Minibinder substitutions against arsenate reductase

Target, arsenate reductase: MSVTIYHNPRCSKSRTTLELLQDKGAELTIVEYLNTPPSALELQNILGMLGMSPRELMRQKEAREAGLDDPALDDEALIAGMVANPIVIERPIVVAGGKARIGRPPEGVLDIL

Starting minibinder: SIEAELRREFPELSEALMKELIEAFEEESNARLFYVVEELKKTHPQYAEKARRMYEEYVRAEALQ

Every structure here is a prediction, and every verdict on binding is computed from those structures rather than measured.

Trial 1. E62R gives a better predicted binder than the starting design. Position 62 is in the binder's fourth helix, and neither glutamate nor arginine holds a steady contact with the target in this comparison, so the contacts do not explain the gain. The substitution is carried forward.

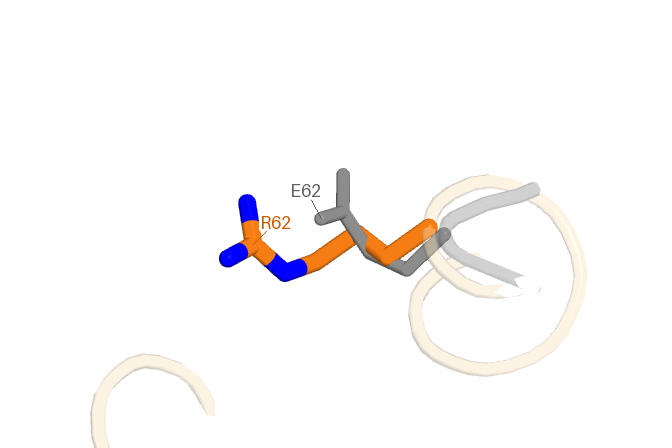
E62R, with the old side chain gray and the new one orange; target residues, blue in close-ups, are too distant to appear here. Dashes in these pictures mark polar contacts in a single prediction; some don't hold up in repeat predictions, and the text doesn't count them.

Trial 2. With R32E/F34K, predicted affinity is higher again. Both sites are in helix 3. Binder Arg32 lies against target Arg104 and near target Lys13, crowding positive charges together, whereas Glu32 forms a salt bridge with Arg104. Binder Phe34 rests on target Gly51, Met52 and Glu56; Lys34 keeps the latter two contacts and adds a salt bridge to Glu56. Binder Glu23 also gains salt bridges with Lys13 and Arg104, although binder Ala31 and Tyr35 lose some packing. Better charge matching is the likely reason, but the credit cannot be divided between the substitutions. Both are kept.

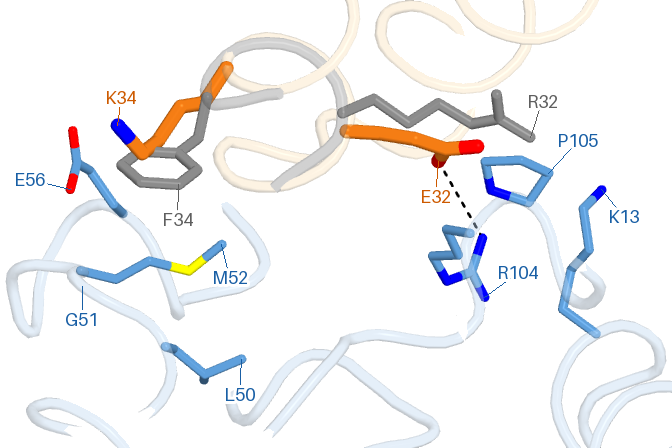
R32E/F34K, with target residues including Lys13, Met52, Glu56 and Arg104.

Trial 3. E39R comes out ahead in the prediction. Neither side chain at this helix 3 position makes lasting contact with the target. One turn away, however, binder Tyr35 leaves target Pro105, regains its packing with Met52 and Arg101, and hydrogen bonds to the backbone of Ile102, so the benefit may be indirect. The best design so far now carries R32E/F34K/E39R/E62R.

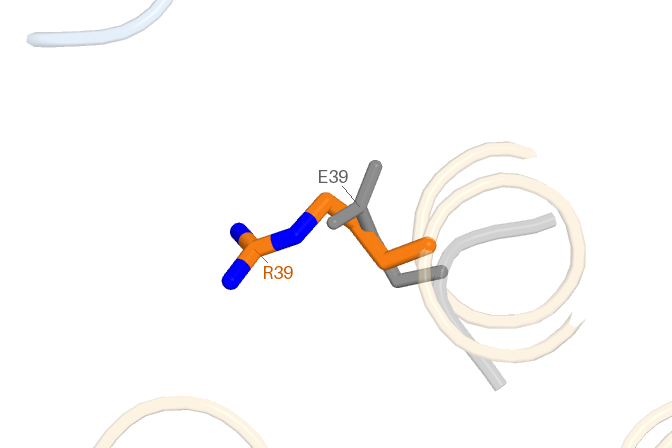
E39R, with no target residue near enough to be shown.

Trial 4. Y55H/R62D is predicted to be very damaging. In helix 4, binder Tyr55 only grazes target Gln60, and His55 has no stable contact. Binder Arg62 sits near the like charge of target Arg64 in the best design so far, and Asp62 turns that into a salt bridge. Yet binder Asn30 loses its hydrogen bonds to target Gln60 and the Met58 backbone, which may outweigh the new charge pair. Neither substitution can be blamed alone, and both are dropped.

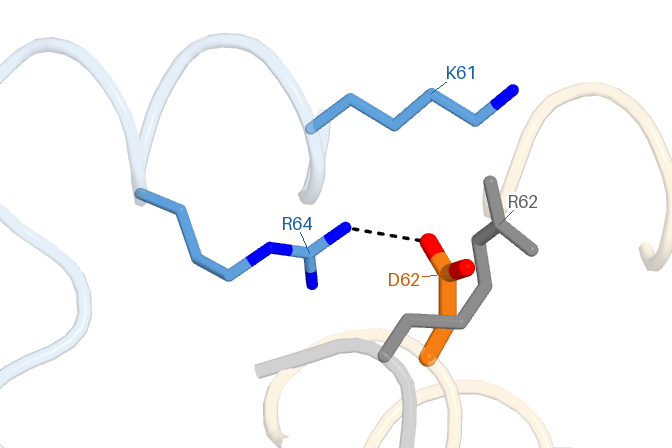
R62D beside target Lys61 and Arg64.

Trial 5. E32R/R62E, which restores two starting residues, falls far behind the best design so far in the prediction. The binder can no longer be placed reliably on the target, so there are no new contacts to read. Arginine at 32 presumably swaps the salt bridge to target Arg104 for repulsion, but trial 1 suggests that glutamate at 62 could contribute too. The pair is discarded.

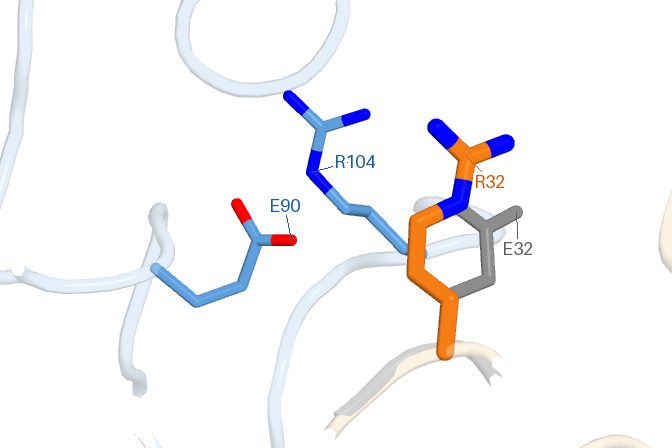
E32R with target Glu90 and Arg104.

Trial 6. N30Y makes a much poorer predicted binder. At the start of helix 3, binder Asn30 hydrogen bonds to target Gln60 and to the backbone of Arg55 and Met58, while lying against Glu56. Tyr30 retains only the Glu56 contact, and neighbouring binder Ala31 loses its own packing and backbone hydrogen bond. A compact amide can both donate and accept hydrogen bonds at close range, an arrangement that a bulky ring probably cannot reproduce. Asn30 stays.

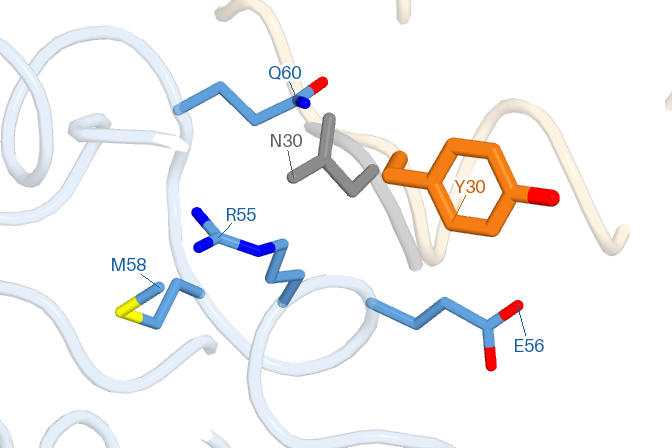
N30Y among target Arg55, Glu56, Met58 and Gln60.

Trial 7. Predicted affinity is far lower with K34E. Binder Lys34 lies along target Met52 and pairs its charge with target Glu56, while the glutamate variant yields no trustworthy binding arrangement. The likely cause is an acid facing another acid where a salt bridge used to be. Lysine is retained, though this trial does not tell us how it compares with the original phenylalanine.

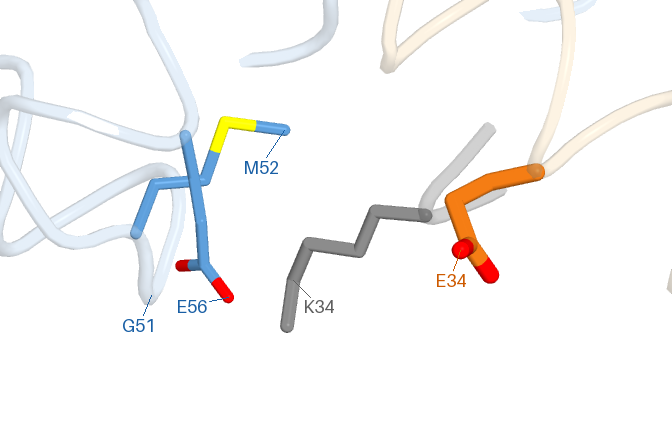
K34E next to target Gly51, Met52 and Glu56.

Trial 8. E26I is predicted to be tolerated, finishing about level with the best design so far. Binder Glu26, in helix 2, has no steady partner on the target, and Ile26 just brushes target Lys61. The position seems too peripheral for this loss of charge to matter much. With no clear gain, Glu26 remains.

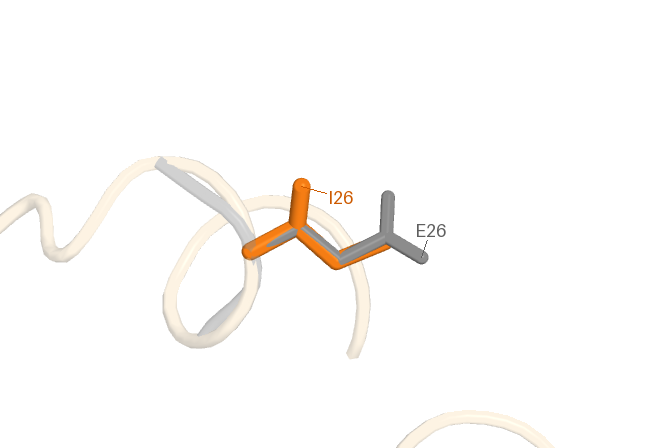
E26I, with no target residue within drawing distance.

Trial 9. A31V comes out far behind in the prediction. Binder Ala31, in helix 3, nestles against target Met52 and Glu90, and its backbone hydrogen bonds to that of target Glu56. Val31 touches Glu90 and Ile102, but lacks both the Met52 contact and the hydrogen bond. Further off, binder Glu23 loses its salt bridge to target Arg104. Two extra methyl groups appear sufficient to shift the binder where the backbones meet, and alanine is kept.

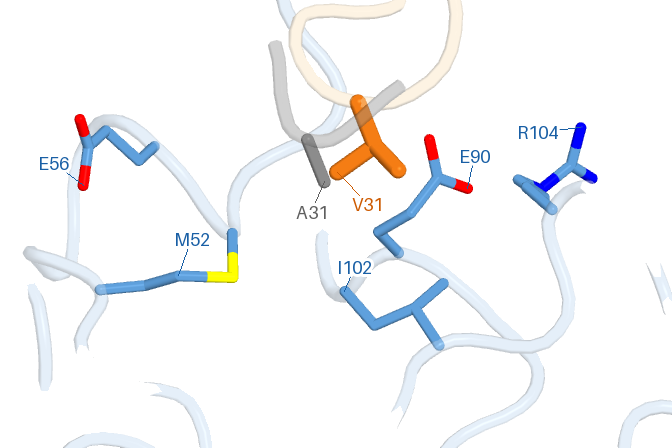
A31V surrounded by target Met52, Glu56, Glu90, Ile102 and Arg104.

Trial 10. A63Q lowers predicted affinity. Binder Ala63, in helix 4, makes only glancing contact with target Arg64 and Asp69, whereas Gln63 leans on Arg64 and hydrogen bonds to Asp69. These added contacts look helpful and do not account for the result, a reminder that touching more of the target need not improve a design. The substitution is not adopted.

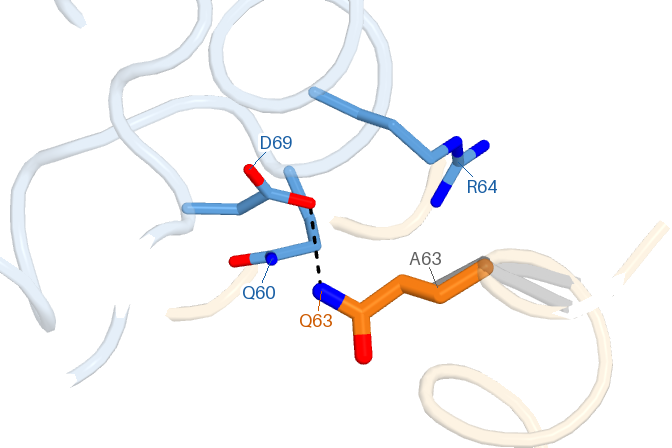
A63Q near target Gln60, Arg64 and Asp69.

Trial 11. E20D leaves predicted affinity essentially unchanged. Binder Glu20, in helix 2, rests against target Pro105, and the shorter aspartate keeps the charge but hardly reaches the proline. This suggests that close packing here contributes little. The best design so far keeps Glu20.

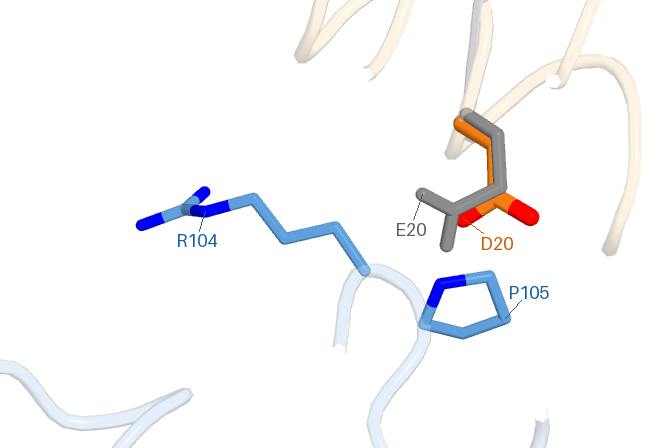
E20D with target Arg104 and Pro105.

Trial 12. A31T is a far poorer predicted binder and is set aside. Alanine's fit against target Met52, Glu56 and Glu90 gives way to a complex too uncertain to interpret. Threonine branches at the beta carbon just as valine does, so crowding is again a reasonable inference, and its hydroxyl offers no apparent rescue.

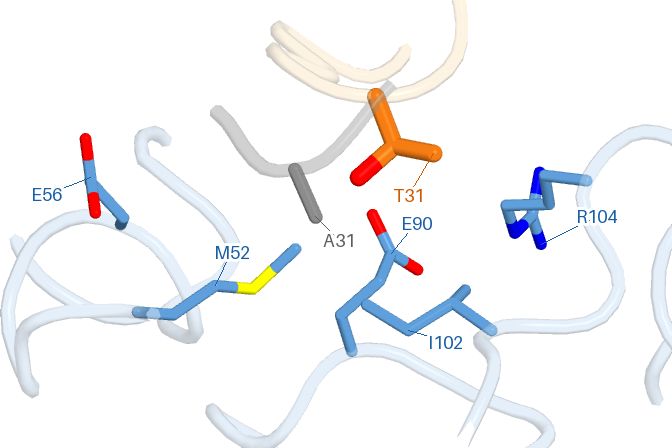
A31T amid target Met52, Glu56, Glu90, Ile102 and Arg104.

Trial 13. The prediction puts A63W behind the best design so far. Where binder Ala63 scarcely reaches the target, tryptophan lies against Arg64 and hydrogen bonds to Asp69, as glutamine does. Binder Arg62 also no longer sits close to target Arg64. Again the contacts leave the loss unexplained. Alanine's strong preference for helices is one possibility that fits both replacements, and Ala63 stays.

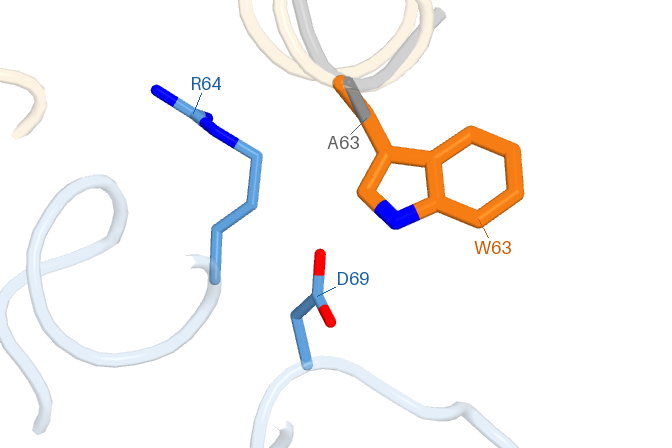
A63W alongside target Arg64 and Asp69.

Trial 14. S29F is predicted to be severely damaging. Binder Ser29 sits in the loop between helices 2 and 3 and hydrogen bonds to target Glu90. With phenylalanine, no dependable placement of the binder emerges. The substitution removes a hydroxyl and introduces a large ring next to closely fitted residues, and either effect could be responsible. Serine is retained.

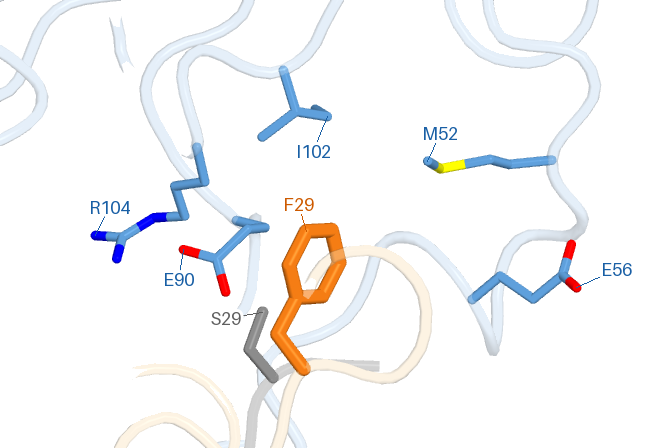
S29F with target Glu90 and nearby Met52, Glu56, Ile102 and Arg104.

Trial 15. E28D sharply lowers predicted affinity. In the same loop, binder Glu28 makes a backbone-to-backbone hydrogen bond with target Gln60, runs along Lys61 and forms a salt bridge with Arg64. How the aspartate variant would sit on the target is unresolved. Since the charge is preserved, the problem is probably shorter reach or an altered loop shape. The shortening that is tolerated at position 20 is costly here, and Glu28 stays.

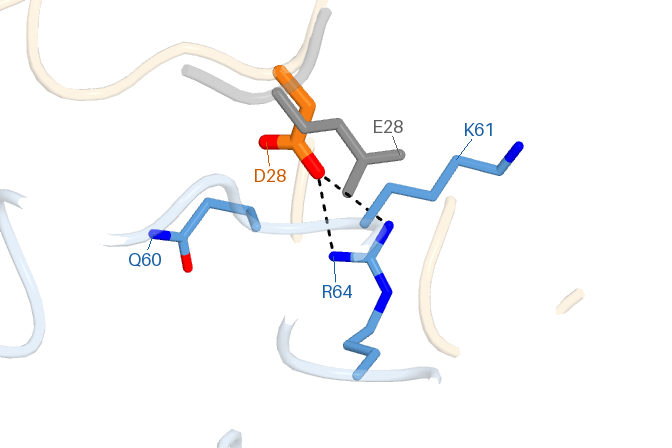
E28D beside target Gln60, Lys61 and Arg64.

Trial 16. N30I/V59L ends up far behind in the prediction. Binder Ile30 touches target Glu56 and Gln60, but its hydrocarbon side chain cannot make asparagine's hydrogen bonds. In helix 4, Leu59 contacts target Gln60 just as Val59 does. Binder Ala31 also loses contact with target Glu90, and binder Lys34 with target Met52. Trial 6 makes position 30 the likelier culprit, but the effect of V59L is not isolated. Neither is carried forward.

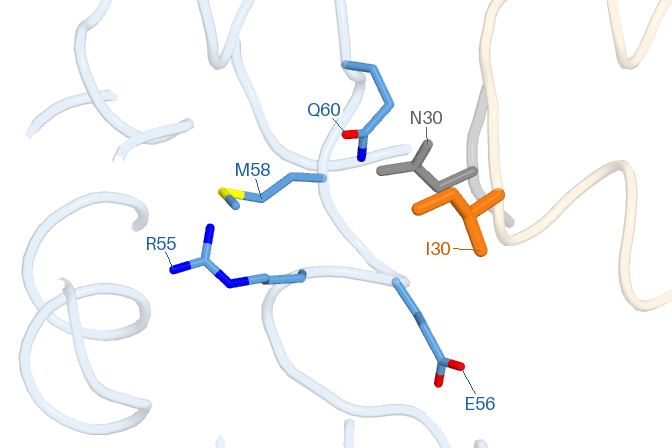
N30I among target Arg55, Glu56, Met58 and Gln60.

Trial 17. E32D produces a much poorer predicted binder. Binder Glu32 both lies against target Arg104 and pairs with its charge. Asp32 gives up the packing, keeps the salt bridge and adds another to target Lys13. Meanwhile, binder Glu23 and Glu27 lose their salt bridges to Arg104, and binder Glu20 parts from target Pro105. The shorter acid seems to satisfy its own charge at the expense of helix 2, so Glu32 is kept.

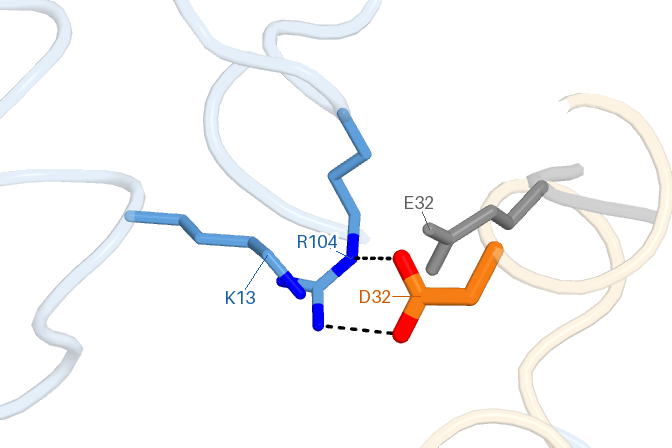
E32D with target Lys13 and Arg104.

Trial 18. With E28V, predicted affinity is far lower. Binder Val28 touches target Gln60, but the backbone hydrogen bond to that residue is gone, along with glutamate's Lys61 contact and Arg64 salt bridge. Taken with E28D, this suggests that the loop position needs length and negative charge together. Valine is rejected.

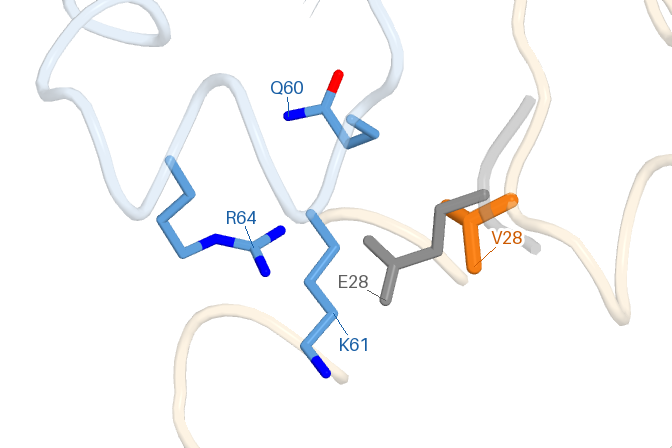
E28V near target Gln60, Lys61 and Arg64.

Trial 19. A31K is predicted to be highly damaging and is not kept. Binder Ala31 lies by target Glu56 and Glu90, which might seem natural partners for lysine, yet the variant has no credible modelled fit to the target. As with valine and threonine, the simplest reading is that there is too little room for a larger side chain.

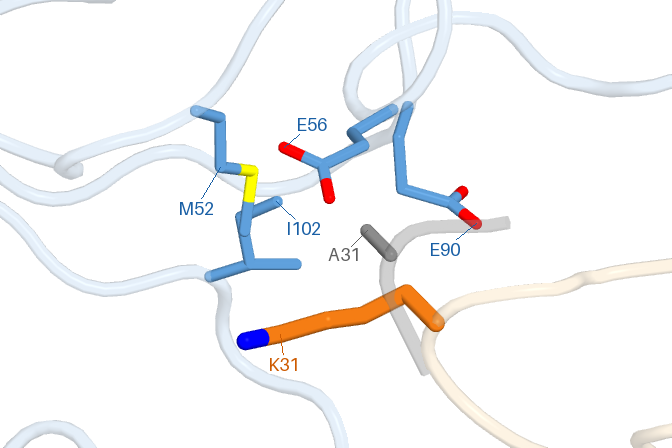
A31K amid target Met52, Glu56, Glu90 and Ile102.

The best design overall is the one from trial 3, carrying R32E/F34K/E39R/E62R. It is a far better predicted binder than the starting design, and its interface is modelled with confidence.

Final sequence: SIEAELRREFPELSEALMKELIEAFEEESNAELKYVVERLKKTHPQYAEKARRMYEEYVRARALQ

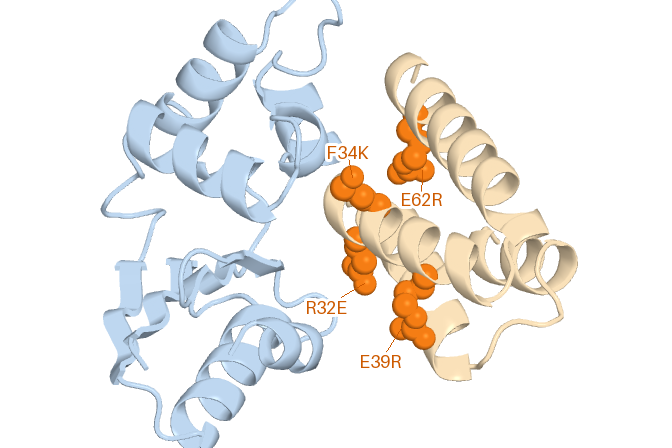
The whole final complex, with the target pale blue, the binder pale orange and the R32E/F34K/E39R/E62R side chains as orange spheres.

Against this target, the predictions favor an interface centred on the binder's loop at positions 28 and 29 and the start of helix 3. Position 28 calls for a full-length glutamate reaching target Arg64, and position 29 for a small hydrogen bond donor, serine, facing Glu90. Asparagine at 30 suits target Gln60 and the backbone of Arg55 and Met58, while alanine at 31 appears to let the two backbones meet at Glu56.

Around that core, the predictions favor matched charges. Binder Glu23, Glu27 and Glu32 gather around target Arg104, with Glu23 also reaching Lys13, and binder Lys34 pairs with target Glu56. Binder Tyr35 covers target Met52, Arg101 and Ile102, although no substitution tests its importance. Arginine is preferred to glutamate at 39 and 62 for reasons that direct contacts do not reveal, and positions 20 and 26 each tolerate the one substitution tried.

The changes predicted to be damaging are added bulk at 29, 31 or 63, loss of the amide at 30, an acid at 34, and shorter side chains at 28 or 32, even when the charge is conserved. A new salt bridge or hydrogen bond is no guarantee of higher predicted affinity, particularly when existing contacts are lost along with it.